The starting design is an 81-residue minibinder whose three helices lie against a largely hydrophobic, helical face of a DoxX family protein from Acetobacteraceae. All structures and binding effects here are computed, not measured.

Target sequence: MSKYRPSIWHSIIGLGFAAAGISKLLAVAPQRELFESWGWSKRDMQTIGASELLGAALVVTRSTQRVGAVLLSASSLCVLTTELRHGNDALVTPRTGMLLAALSGLLKIG

Starting binder sequence: DEAYEEIAREFFDRAIRTIREIKAETGSPRQKRLAEKVELTLEFAKAAFEAMVEEGAEGPGSEARVPEVFFHLFFFLFFLD

Folding the sequences together gives this model.
């Protein structure tokens, strides 16, 4: 029971990244169009989505939260830098928030 | 555990370096300002991370403080945008 009670914060992180990862794995039109505008393949988009989903699963599990946080931070940085380079200005602010949330999970809690 | 601290430091250093490169590469003043905000955010996050690692070995309330600190950093930078 206690090992299934992550903090509310880690659950919020996991939910947000899981939704983002699933949308990329399913190649939902807004995500597909965005990655296509960057010149990225469907495989590249799905790689990011898989890392986001895997990281979400790891970050909500207490024993692997820091590993998940590393993976989510790396994937978020990759997307953020691409958004900055392509001038997707409206996407930068929320992605920065996602990156900060993932980075907060790098700290050992316990 | 100390390996994760080293991984985190390397991540912060590499991330800040990457953002600085993007800031130098872009010609748009708008993109430069956004990249600068992201760079500043990462620099503060690194400093906060290092402070909390040191304090976390001593302080009992660290797990509640972490989201509060990072949320204040995001809000401050987001509100200024």
């Amino acid at each position: 029971m206690s090992k299934y009670r992550p903090s509310i914060w880690h659950s919020i992180i996991g939910l947000g990244f899981a939704a983002a990862g699933i949308s990329k794995l399913l190649a939902v039109a807004p995500q597909r169009e965005l990655f296509e505008s960057w010149g990225w393949s469907k495989r590249d988009m799905q790689t990011i989505g898989a890392s986001e989903l895997l990281g979400a699963a790891l970050v909500v599990t207490r024993s692997t939260q820091r590993v998940g946080a590393v993976l989510l931070s790396a994937s978020s940085l990759c997307v953020l830098t691409t958004e900055l380079r392509h001038g997707n200005d409206a996407l930068v602010t929320p992605r920065t928030g996602m990156l900060l949330a993932a980075l907060s999970g790098l700290l050992k809690i316990g | 555990d100390e390996a994760y601290e080293e991984i985190a430091r390397e991540f912060f250093d590499r991330a800040i370096r990457t953002i600085r490169e993007i800031k130098a590469e872009t010609g748009s003043p708008r993109q430069k300002r956004l990249a600068e905000k992201v760079e500043l955010t990462l620099e503060f996050a690194k400093a906060a991370f290092e402070a909390m690692v040191e304090e976390g070995a001593e302080g009992p309330g660290s797990e509640a403080r972490v989201p509060e600190v990072f949320f204040h950093l995001f809000f401050f930078l987001f509100f200024l945008d």

The binder's first helix runs from Tyr4, beside target Arg66, to Glu25, which forms a salt bridge with target Arg85. Its second helix pairs Arg30 with target Asp89 and extends to target Leu107. Its third sets Pro67 against target Trp9, and Phe70 and Phe74 against target Leu100.

The first variant combines R30N, V38W and V53L. Binder Arg30 holds the salt bridge to Asp89, Val38 grazes target Leu80, Leu84, Val92 and Thr96, and Val53 just reaches target Leu107. The complex is predicted to bind far less tightly than the start, which remains the current lead. The variant cannot be placed reliably, so its contacts are unknown. A lost charge pair and crowding by tryptophan are both possible causes.

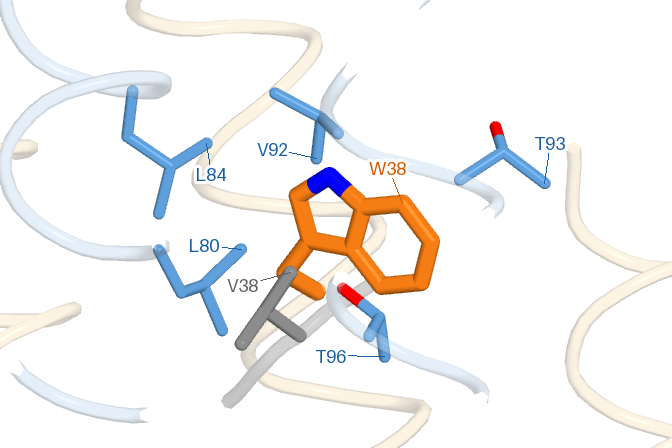
V38W beside target Leu80, Leu84, Val92 and Thr96, with the old side chain gray, the new one orange and target residues blue. Each close-up shows one of several predicted models, with close polar atoms joined by dashes; only those that persist from model to model count as bonds in the text.

Next, A15T and E25D are examined. Binder Ala15 rests on target Leu77, and Glu25 pairs with target Arg85. Predicted binding is diminished. Thr15 still meets Leu77, but Asp25 loses the salt bridge, probably because it is one carbon shorter. Contacts also shift elsewhere, so the cost cannot be assigned to either mutation.

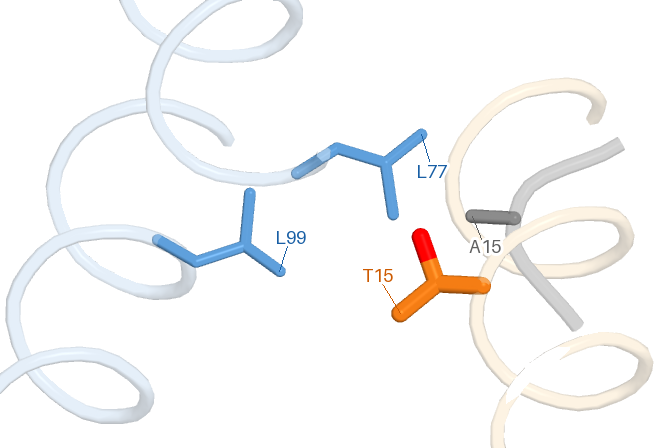
A15T with target Leu77 and Leu99.

T18R and P67M change binder residues that touch target Thr81 and Trp9, respectively. The modelled interface is plausibly more stable, and this variant becomes the current lead. Both new side chains keep those partners, while binder Glu63 gains hydrogen bonds to the backbone of target Ile8 and Trp9. Removing a proline may let the third helix settle better, though the two mutations are not tested apart here.

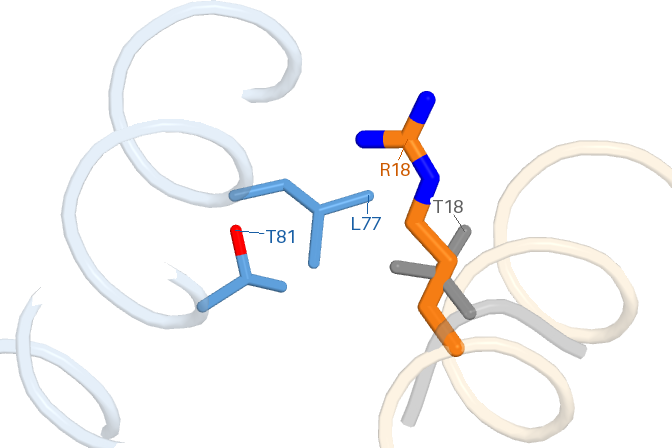
T18R with target Leu77 and Thr81.

V38F enlarges the binder valine near target Val92 and Thr96, and M52L replaces a methionine lying against target Leu107. Together they are predicted to make a far looser binder than the current lead. Leu52 keeps its partner and Phe38 presses on target Val92, Thr93 and Thr96, but binder Phe11 and Ala15 lose target Leu77. The ring may wedge the first helix away, which would also fit the earlier tryptophan at this position.

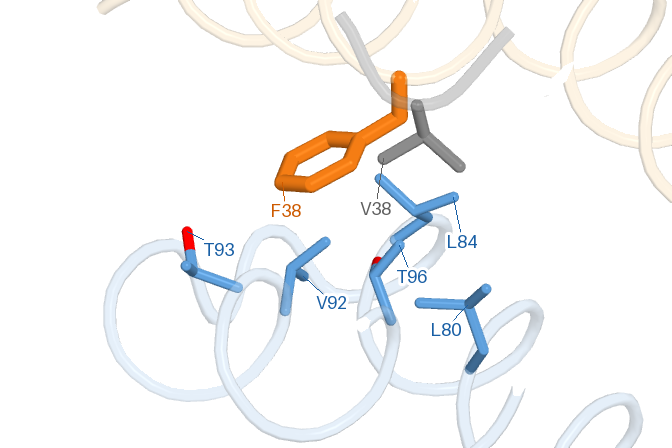
V38F with target Leu80, Leu84, Val92, Thr93 and Thr96.

R14L, G59E and F70D come together. Binder Arg14 has no lasting partner, Gly59 skims target Gly110, and Phe70 covers target Trp9, Gly97, Leu100 and Ala101. This complex is computed to bind far less tightly than the current lead. Leu14 reaches target Leu77, but neither Glu59 nor Asp70 holds a contact. The likeliest cost is trading a large ring for a carboxylate, which is hard to bury against a nonpolar patch.

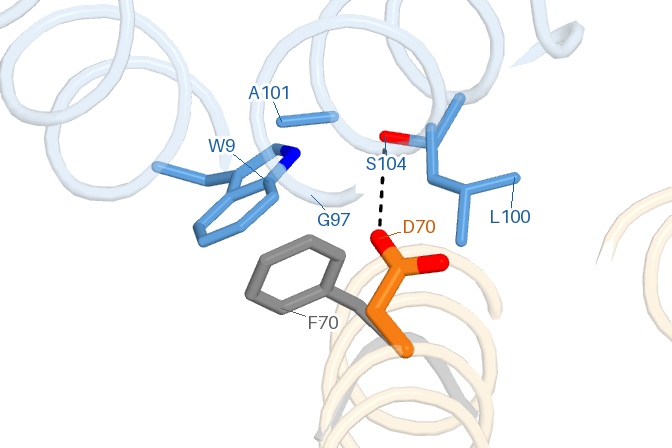
F70D with target Trp9, Gly97, Leu100 and Ala101.

G59S and F70T revisit the binder glycine near target Gly110 and the ring spanning target Trp9 and Leu100. Modelled binding is reduced. Ser59 stays marginal, and Thr70 keeps only Trp9. Threonine seems too small to cover the patch, so the loss may reflect size even where no charge is added.

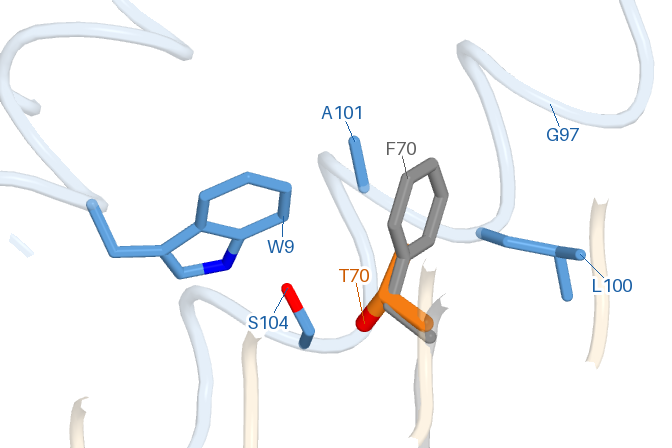
F70T with target Trp9, Gly97, Leu100 and Ala101.

Y4Q, on its own, replaces the binder tyrosine that lies against target Arg66 and Val70 in the current lead. The predicted interface is plausibly less stable. Gln4 hydrogen bonds to Arg66 but leaves Val70, and binder Glu63 loses its backbone hydrogen bonds to the target. The new polar bond apparently does not repay the loss of aromatic surface.

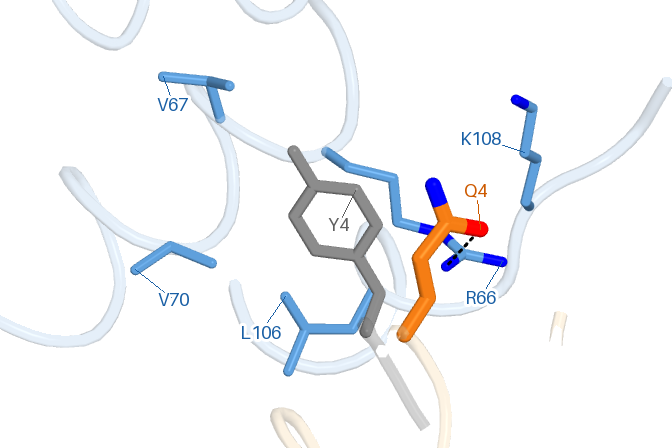
Y4Q with target Arg66, Val67, Val70 and Leu106.

Y4W changes the same tyrosine, alongside I19M and F78A. Binder Ile19 only brushes target Thr81 and Leu84, while Phe78 sits on target Thr93. The trio is expected to make a tighter binder and becomes the current lead. Trp4 spreads over target Arg66, Val67, Val70 and Leu106, and Met19 reaches target Leu80 and Leu84. Ala78 largely gives up Thr93, which binder Phe74 picks up. The broader ring and longer chain probably improve nonpolar coverage, though their shares are unknown.

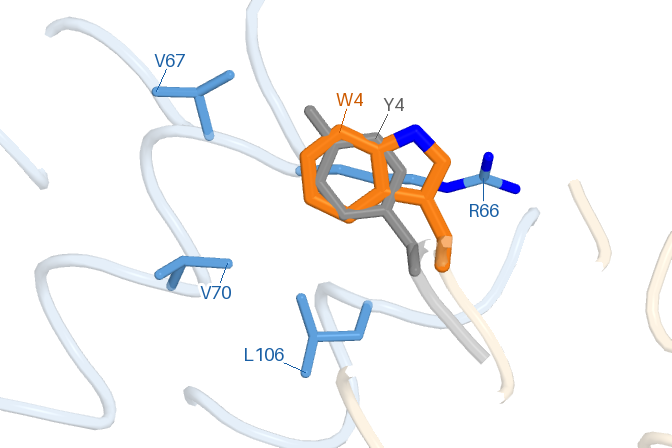
Y4W with target Arg66, Val67, Val70 and Leu106.

S62Y replaces a binder serine that hydrogen bonds to the backbone of target Gly110. The complex is predicted to bind about as tightly as the current lead, and the mutation is not kept. Tyr62 leans on target Ile109 instead, so the new packing may roughly offset the lost bond.

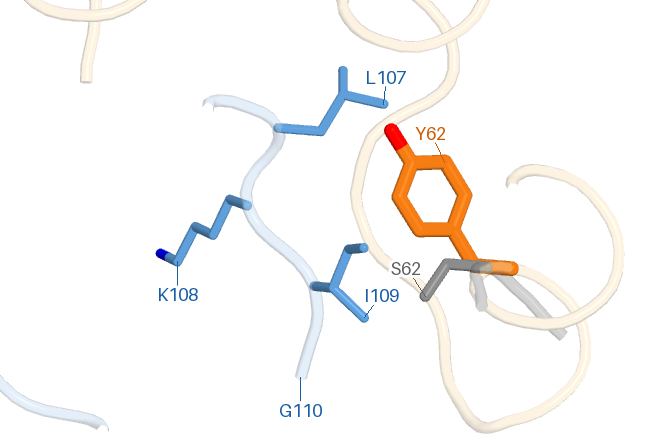
S62Y with target Leu107, Lys108, Ile109 and Gly110.

Here F11L, Q31T and F49H are examined. Binder Phe11 contacts target Val70, Ser73, Ala74 and Leu103, Gln31 skirts target Leu84 through Gly87, and Phe49 meets target Leu107. Computed binding is enhanced, and all three are carried forward. Leu11 keeps Val70 and Leu103, Thr31 settles against Leu84, and His49 touches both Leu106 and Leu107. Binder Arg18 also gains target Leu77, and binder Thr41 gains target Leu100. Smaller side chains may let the helices seat more closely.

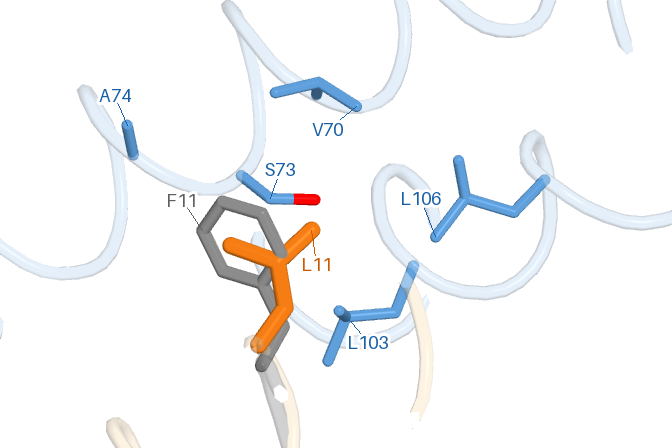
F11L with target Val70, Ser73, Ala74 and Leu103.

The next variant carries F12Y, R18T and L80D. Binder Phe12 touches target Leu103, Arg18 lies on target Leu77 near the like charge of target Arg85, and the binder's own Leu80 sits in a loop without a partner. The modelled interface is plausibly as stable as before, and the current lead stands. Tyr12 keeps Leu103, Thr18 moves to target Thr81, and Asp80 stays unengaged. Relief from charge repulsion may balance the lost Leu77 contact.

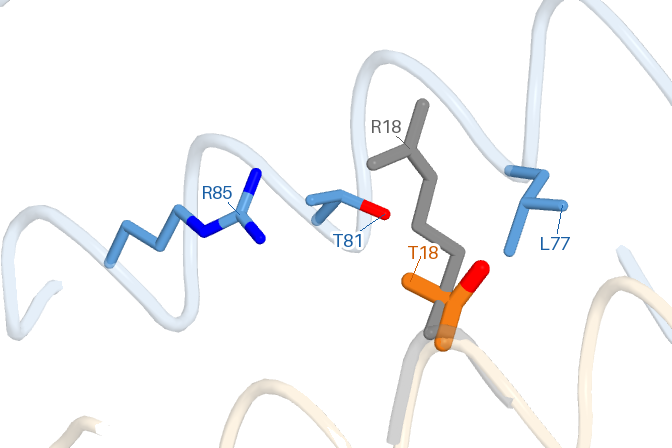
R18T with target Leu77, Thr81 and Arg85.

L80H changes only that unpartnered loop leucine of the binder. It is predicted to make a tighter binder and joins the current lead. His80 makes no persistent contact with the target either, so the contacts do not explain the gain.

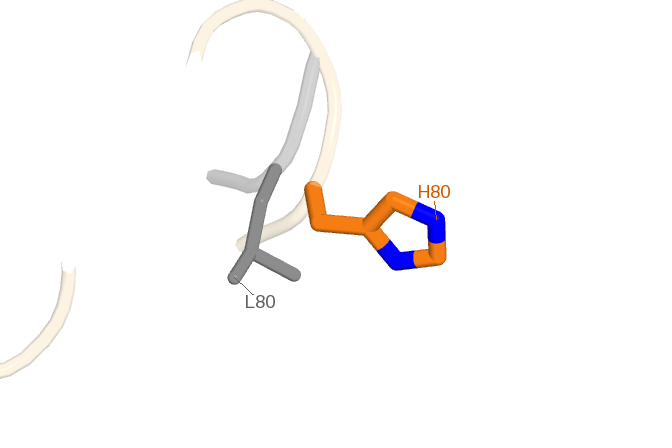
L80H, with no target residue close enough to draw.

A45S, E58K and F74Q follow. Binder Ala45 and Glu58 lightly touch target Leu100 and Lys108, respectively, while Phe74 lies over target Thr93 and Gly97. The complex is expected to bind less tightly than the current lead. Ser45 and Lys58 remain peripheral, and Gln74 exchanges the ring's packing for a hydrogen bond to the Gly97 backbone. That exchange may be the cost, although placing a lysine near Lys108 could contribute.

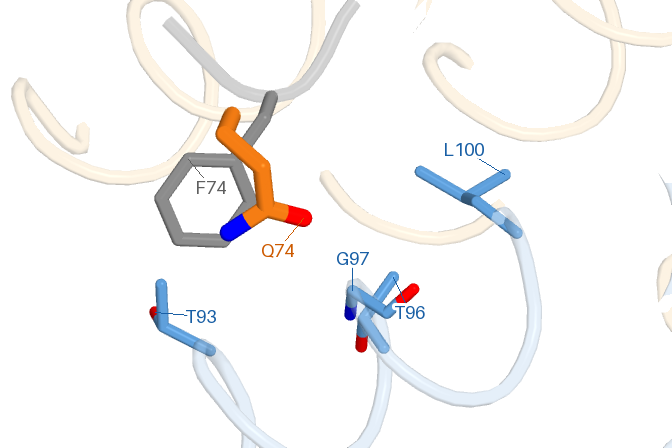
F74Q with target Thr93, Thr96, Gly97 and Leu100.

E54A removes a charge from the binder's second helix, at a position with no regular target partner. Predicted binding is essentially unaffected, and the current lead is retained. Ala54 is equally unengaged, which probably explains the indifference.

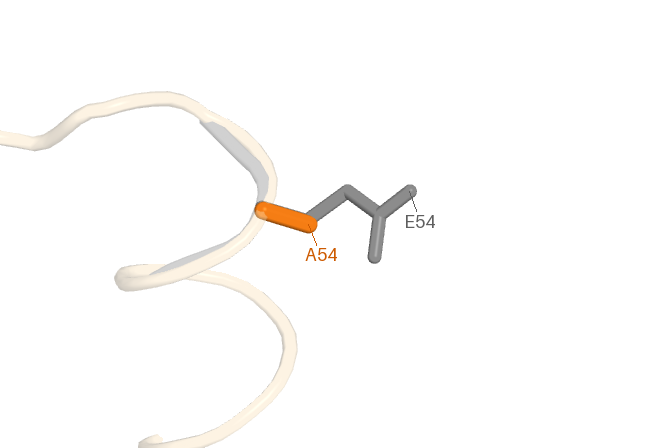
E54A, with no target residue close enough to draw.

E58D, F70T and F74Y alter the binder glutamate near target Lys108 and the two rings that together cover target Trp9, Thr93, Gly97, Leu100 and Ala101. The computed interface is plausibly about as stable as before, and the mutations are not adopted. Asp58 stays marginal, Tyr74 keeps Thr93 and Gly97, and Thr70 touches both Trp9 and Leu100. That hold on Leu100, absent from the earlier F70T variant, suggests that the cost of threonine depends on the surrounding residues.

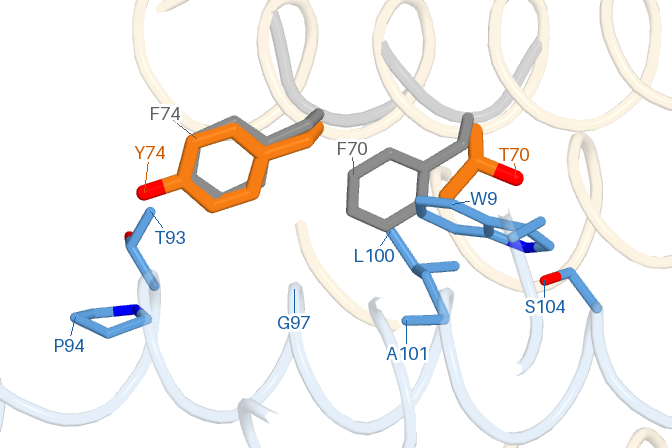
F70T and F74Y with target Trp9, Thr93, Gly97, Leu100 and Ala101.

E6D shortens a glutamate in the binder's first helix that has no stable contact with the target. The binder is predicted to be neither tighter nor looser, so Glu6 stays. Asp6 keeps the charge and also finds no partner, which likely leaves the interface undisturbed.

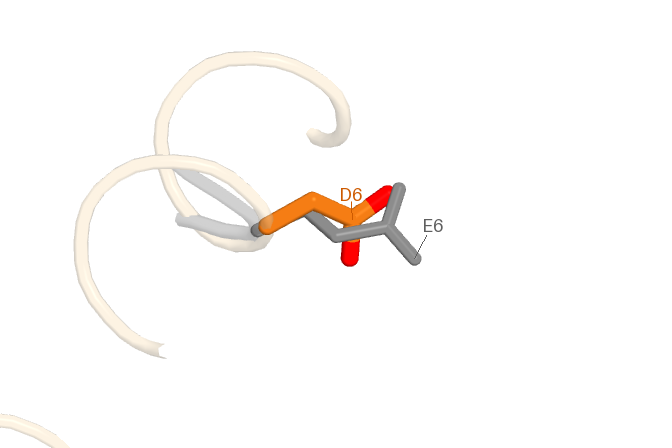
E6D, with no target residue close enough to draw.

The best design overall is the L80H variant, which also carries Y4W, F11L, T18R, I19M, Q31T, F49H, P67M and F78A. It is predicted to bind far better than the start, and its interface is modelled with confidence.

Final binder sequence: DEAWEEIARELFDRAIRRMREIKAETGSPRTKRLAEKVELTLEFAKAAHEAMVEEGAEGPGSEARVMEVFFHLFFFLAFHD

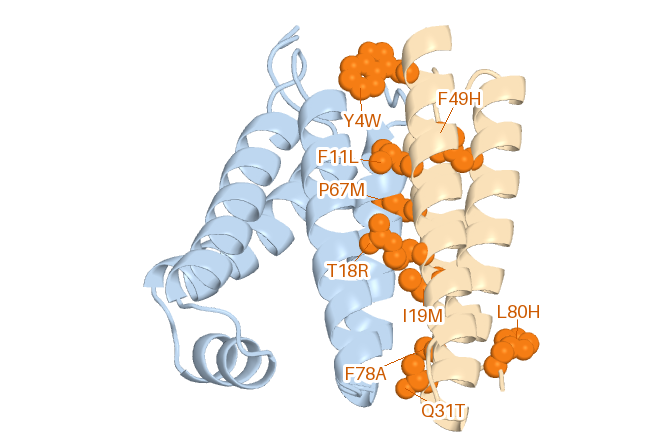
The whole final complex, with the target pale blue, the binder pale orange and side chains that differ from the start as orange spheres.

Against this target, the predictions favor broad nonpolar coverage with a few polar anchors. On the binder's first helix, that means a large aromatic at position 4 for target Arg66, Val67 and Leu106, hydrophobic side chains at 11 and 12 for target Leu103, and a long, flexible one at 19 for target Leu80 and Leu84. On the second, Thr31 suits target Leu84, while His49 and Met52 cover target Leu107. On the third, the favored set is Met67 against target Trp9 and rings at 70 and 74 around target Gly97, although threonine at 70 is tolerated in one combination. The anchors are binder Glu25 and Arg30, paired with target Arg85 and Asp89, and binder Glu63, bonded to the backbone of target Ile8 and Trp9.

The predictions disfavor glutamine at binder position 4. With less certainty, because these mutations come in groups, they also disfavor a bulky aromatic at 38, aspartate at 70, glutamine at 74 and shorter side chains at either salt bridge.